Researcher: The target is an integrase from Ralstonia: MNPMDELKKLMPAVELPQGDAVDLMQVAMLLADYDYARAMTLVAAMRSALMAGDLHSIDDIRFISVNVDGVQWKKPREVIEGVRIDRAELARWLASRDVNLPSTSPALRWVNRR

The starting antibody Fv, with heavy (HC) and light (LC) chains each numbered sequentially, is: VH: QVQLTESGPGLVAPSQSLSITCTVSGFSLTDYGVHWVRQPPGKGLEWLVVIKYNDDKDYNSALKSRLSISKDNSKSQVFLKMNSLQTDDTAMYYCARKSAMDYWGQGTTLTVSS VL: DIELTQSPATLSVTPGDSVSLSCRASQSVDNYLHWYQQKSHESPRLLIKYAKTLESGIPSRFSGSGSGTDFTLSINSVETEDFGMYFCQQSYSPPLTFGGGTKLEIK

Predicted structure:
């Protein structure tokens, strides 16, 4: 059994998302058919799009409130970890890009469901 | 389909507390945040508070001392409380989904009057 | 707090006219600016998100432009169902804020 098959067993929750929201890392792995290098290339492209405002995460408020020693502060939202995208937003973005993904991919079909 | 519905008491005396509930369907509160926004009669819109998918909260600082928000993900309900009501709290109260508010409830009217 | 100033307060037009509504922010909000329509006794309806992105189901006669502090909602060939209030809203920094609105009314 090759290492990629073992990795897929360790990630049993990486099946097609049940709802309309998905974790950015999860969907990148699914779209890349668990090819880590391709997934990270896709993540980098999505990260750049988030920073440029061409792609938006769920509840995308650019600044967040934090509490430090009882004082409220605002800081820029981190745009990489814990980022969630809804299906319709991802479909819109993928349609606007020349993304080299298999047309038969179950994840791509899920993204493009109406 | 995505739907939000507010329910509240309608008429309340000054100095009392408001409790209103937003019941959602067609999406999960573990996927999307819910905002509360109010609109006094014939006036503009005022943002009150958000509760995010991960239970993080952010408040309008002018009202924070009087507001509390919570949710029950399994019941698909968001709860807003506002203390120390005044006559100028009279407004239509809406719940809405996401920070670019793509779905709104029909609103519930609160009248604060003796 | 980020203040959004909409102008004009009222815009009277004939169906078929093309119009532009202005929203100015007191500081940069990048593209975190959204446009809503509100008709009498109805909830707001999202038209444009992130300055320029047309919401699904919204007619293509609506468009948005701008970034930073100056934003415009354009309606190409106003139809009778377009009359009502228009609000801009920023989601750049809490508290989230709305503009005072522009009333689009029949001349």

Modeller: All structures and effects here come from computation, not from experiment.

Researcher: What does LC Y32W do in the first round?

Modeller: It is predicted to bind worse. LC Tyr32 hydrogen-bonds to target Asp60 and rests against Asp60 and Arg62. Tryptophan is bulkier and lacks the hydroxyl, which may matter, but the variant has no reliable pose to inspect.

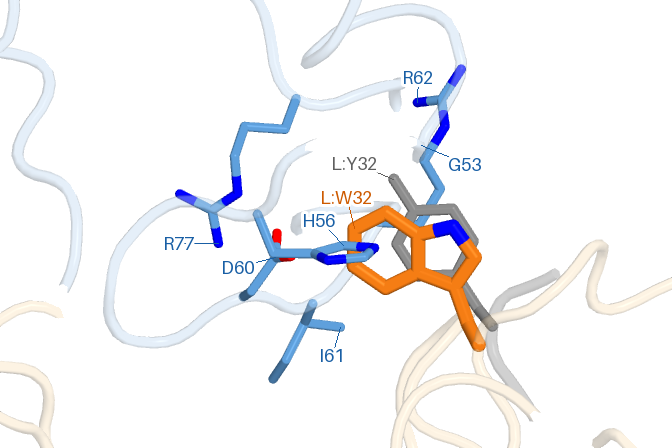
LC Y32W near target Asp60 and Arg62, with the old side chain gray, the new one orange and target residues blue. The close-ups each come from a single predicted structure, whose polar contacts are dashed; the description keeps to bonds found in a majority of the models.

Researcher: What about HC Y53V?

Modeller: Predicted binding is far worse. The ring of HC Tyr53 lies against target Arg84, and valine is probably too short to replace it, though its placement is uncertain.

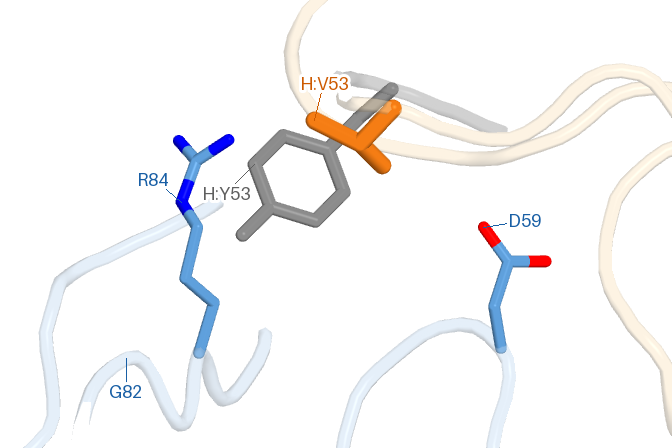
HC Y53V, laid onto the earlier pose, near target Asp59 and Arg84.

Researcher: And HC Y32S?

Modeller: This is also predicted to bind far worse, with no dependable pose. HC Tyr32 packs against target Ile58 and Asp86. Serine keeps a hydroxyl but removes the ring, presumably leaving a gap.

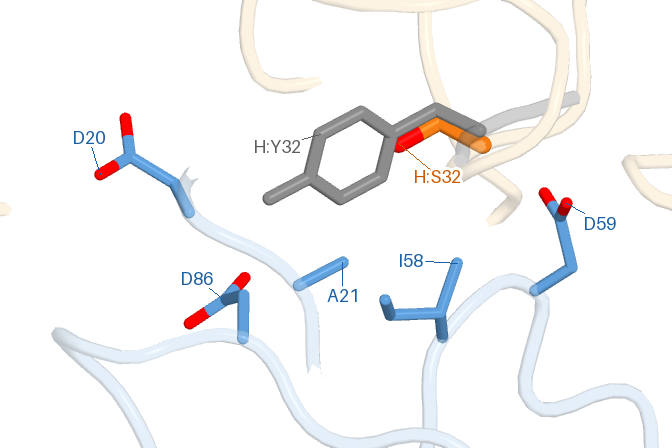
HC Y32S, laid onto the earlier pose, near target Ile58 and Asp86.

Researcher: How does HC K52Y fare?

Modeller: It is predicted to bind better and becomes the best design so far. The lysine only grazes target Asp59 and Ile64, whereas tyrosine packs against Asp59 and Ile61, so a broad ring seems to fill this space better. LC Asn31 also gains a hydrogen bond to target His56, and LC Tyr50 a contact with Asp60.

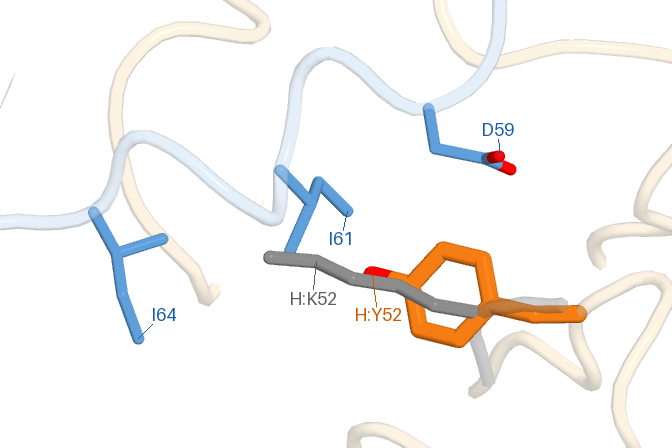
HC K52Y beside target Asp59, Ile61 and Ile64.

Researcher: With that carried forward, what does LC Y92I do?

Modeller: Predicted binding is about the same, so it is set aside. In the best design so far, LC Tyr92 only brushes target Phe63. Isoleucine packs against Arg62 and Phe63 and forms backbone hydrogen bonds with both, yet these contacts bring no clear gain.

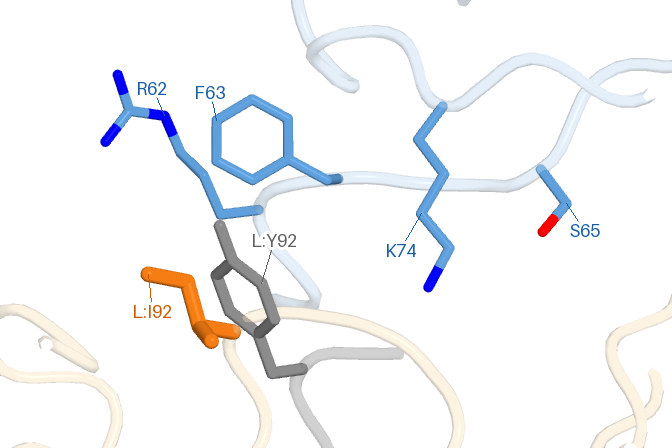
LC Y92I beside target Arg62 and Phe63.

Researcher: What happens with HC D31R?

Modeller: The variant is predicted to bind far worse. HC Asp31 touches target Ala21 and forms a salt bridge with Arg84. No trustworthy pose emerges, but reversing the charge would likely turn that attraction into repulsion.

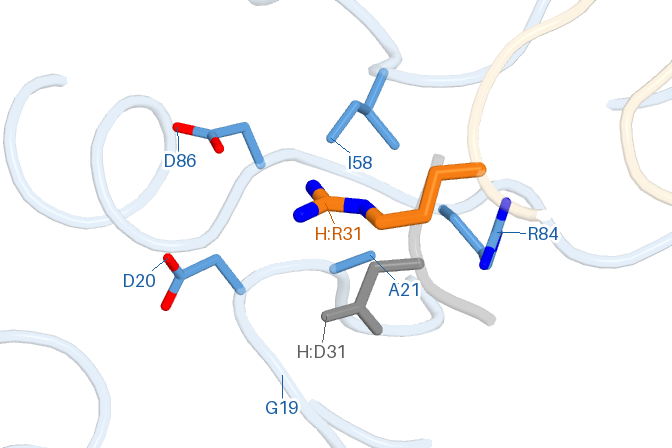
HC D31R near target Ala21 and Arg84.

Researcher: What about LC Y92I + LC P94I?

Modeller: The pair is predicted to bind better, and both mutations are kept. LC Ile92 makes the same contacts as in round five. LC Pro94 packs only against target Ile61, while isoleucine also reaches Ile64 and forms backbone hydrogen bonds with Phe63 and Ser65. Unlike proline, it has a backbone NH to donate, which suits pairing with a target strand. Elsewhere, HC Tyr52 meets target Arg77 and HC Asn54 meets Glu81, while LC Tyr50 loses its packing against Asp60. Since LC Y92I alone changes little, LC P94I probably drives the gain, though it may need its partner.

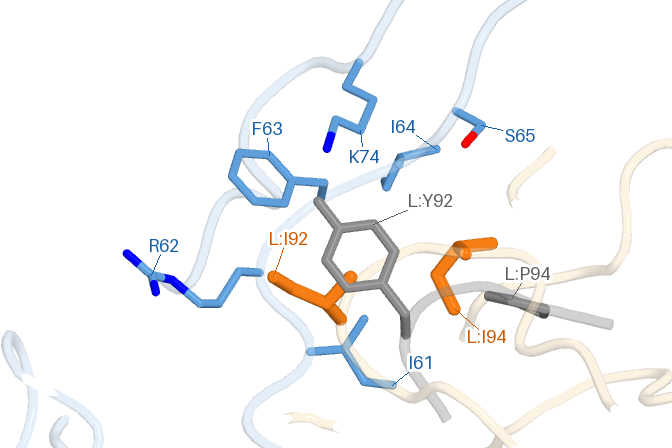
LC Y92I + LC P94I along target Ile61, Arg62, Phe63, Ile64 and Ser65.

Researcher: How does LC Y50Q compare with that design?

Modeller: Far worse binding is predicted. Glutamine still touches target His56 but loses the tyrosine's hydrogen bond to Asp60, and the binder shifts. HC Asp31 trades its salt bridge to target Arg84 for other contacts, and HC Gly33 and His35 lose their hydrogen bonds to Asp59. The tyrosine may help hold both chains in place.

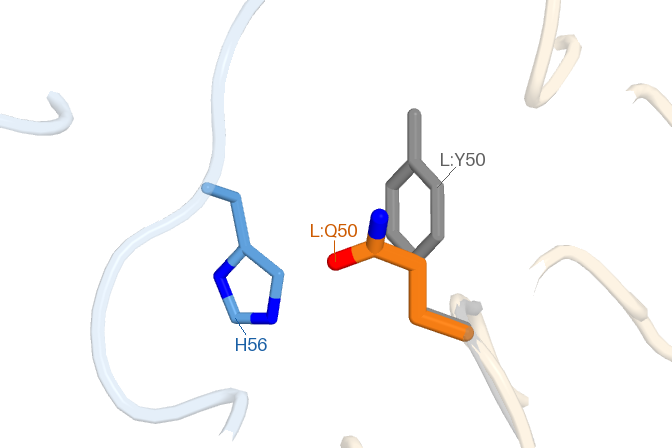
LC Y50Q beside target His56, with the old binder laid onto the new pose.

Researcher: And HC N54L + LC I92F?

Modeller: Together they are predicted to bind far worse. The pose moves: HC Leu54 lacks the asparagine's contact with target Glu81 and just grazes Arg62. LC Phe92 gives up the packing and backbone bonds with target Arg62 and Phe63, merely brushing Ile61, and LC Ile94 loses its bonds to Ser65. Disrupted strand pairing is a plausible cause, but neither mutation can be singled out.

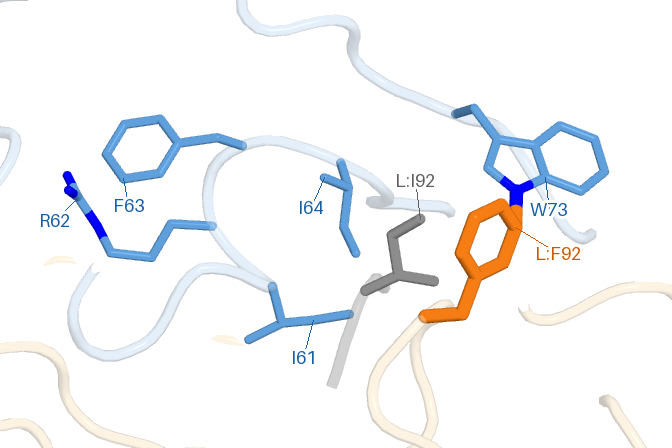
LC I92F near target Ile61, Arg62 and Phe63.

Researcher: What does LC Q27A do?

Modeller: It leaves predicted binding essentially unchanged and is not kept. LC Gln27 hydrogen-bonds to target Lys74, while alanine makes no lasting contact, so that bond appears dispensable.

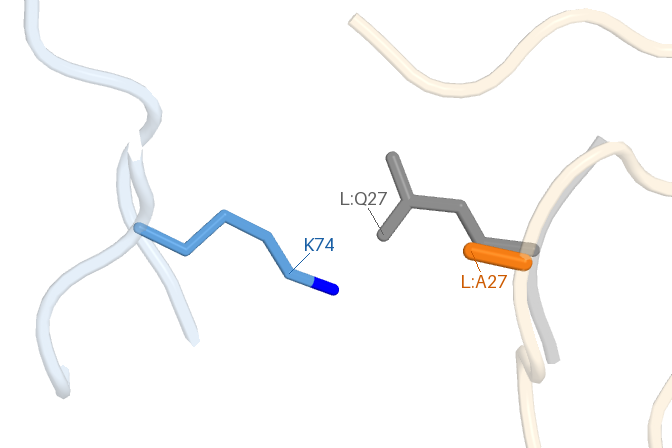
LC Q27A near target Lys74.

Researcher: How about HC T30R + HC K98H?

Modeller: That combination is predicted to bind far worse and cannot be placed reliably. HC Thr30 lightly touches target Arg84, and HC Lys98 forms a salt bridge with Asp86. Arginine could repel Arg84, and the shorter, mostly neutral histidine could forfeit the bridge. Either or both may be responsible.

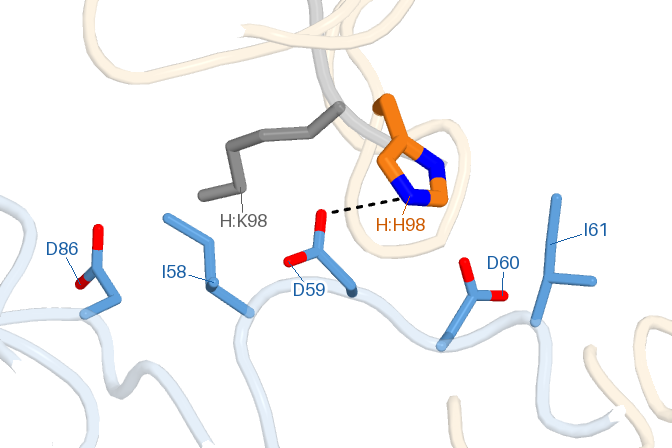
HC K98H near target Ile58 and Asp86.

Researcher: What comes of LC I92E?

Modeller: It is predicted to bind worse. Glutamate keeps the packing against target Arg62 and Phe63 and adds a salt bridge to Arg62, but loses its backbone bond to that residue. LC Ile94 also loses a backbone bond to target Ser65, and HC Asp31 its bridge to Arg84. The new charge pair apparently cannot repay those losses.

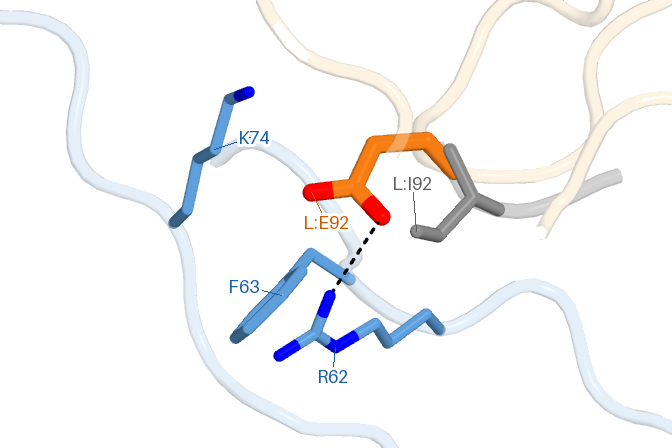
LC I92E beside target Arg62 and Phe63.

Researcher: And LC Y32R?

Modeller: Binding is predicted to be better, making this the best design so far. Arginine replaces the tyrosine's packing against target His56, Asp60 and Arg62, and its hydrogen bond to Asp60, with a salt bridge to Asp60. That seems to outweigh having positive Arg62 nearby, and it is something tryptophan cannot offer. HC Asp31 also gains contacts with target Gly19 and the Asp20 backbone, while LC Asn31 loses its bond to His56.

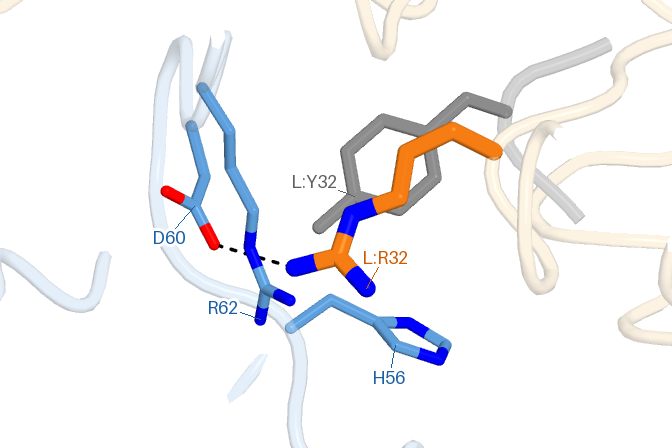
LC Y32R among target His56, Asp60 and Arg62.

Researcher: With the arginine in place, what does HC T30Q do?

Modeller: The prediction is worse binding. Threonine and glutamine both only skim target Arg84. HC Asp56 loses its contact with target Val79, but the contacts offer no clear explanation.

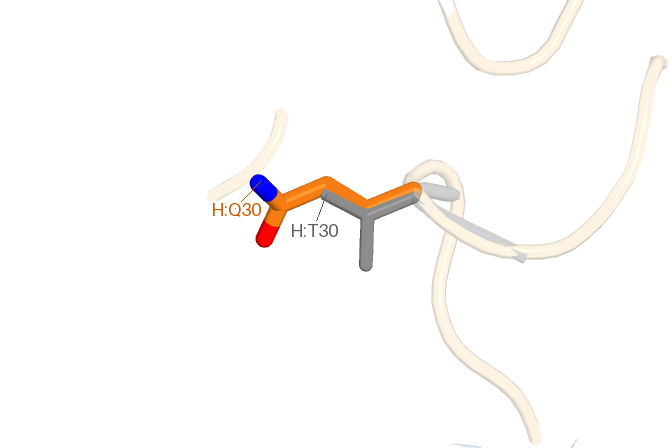
HC T30Q, with no target residue close enough to be drawn.

Researcher: What about LC I92W?

Modeller: It is predicted to bind worse. Tryptophan retains the packing and backbone bonds with target Arg62 and Phe63, and LC Ser93 gains a hydrogen bond to Lys74. However, HC Asp31 loses its contacts with target Gly19 and Asp20, so the larger ring may subtly alter how the binder sits.

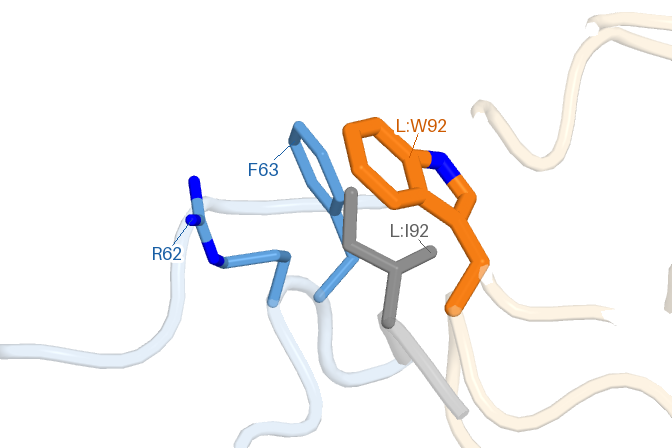
LC I92W beside target Arg62 and Phe63.

Researcher: Which design is best overall?

Modeller: The one carrying HC K52Y + LC Y32R + LC Y92I + LC P94I. It has a confidently modelled interface and is predicted to bind far better than the start.

Its sequence is: VH: QVQLTESGPGLVAPSQSLSITCTVSGFSLTDYGVHWVRQPPGKGLEWLVVIYYNDDKDYNSALKSRLSISKDNSKSQVFLKMNSLQTDDTAMYYCARKSAMDYWGQGTTLTVSS VL: DIELTQSPATLSVTPGDSVSLSCRASQSVDNRLHWYQQKSHESPRLLIKYAKTLESGIPSRFSGSGSGTDFTLSINSVETEDFGMYFCQQSISIPLTFGGGTKLEIK

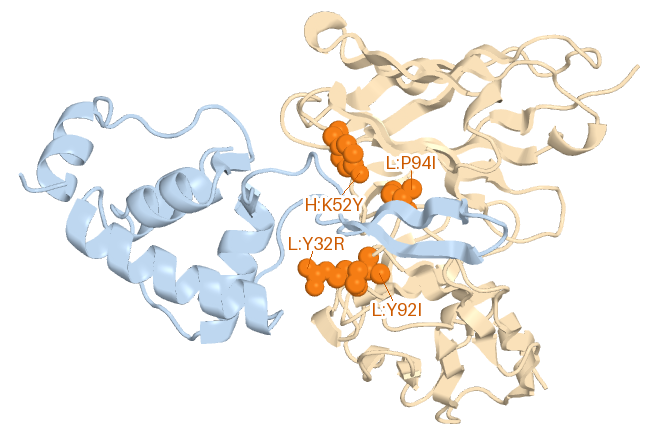
The final complex, with the target pale blue, the binder pale orange and side chains that differ from the start as orange spheres.

Researcher: What does this target want from a binder?

Modeller: The predictions favor a close fit along target Ile58 to Ser65. That means isoleucines at LC 92 and 94, pairing backbone to backbone with the target, with LC Ile94 covering Ile61 and Ile64. They favor tyrosines at HC 32, 52 and 53 and LC 50, against target Ile58, Ile61, Arg84 and His56 respectively. They also favor opposite charges: HC Asp31 with target Arg84, LC Arg32 with Asp60, and probably HC Lys98 with Asp86.

They disfavor shrinking the tyrosines at HC 32, HC 53 or LC 50, and placing a positive charge at HC 31. Tryptophan at LC 32 or 92, glutamate at LC 92 and glutamine at HC 30 are also best avoided. An extra salt bridge seems to help only when the surrounding backbone bonds and charge pairs survive.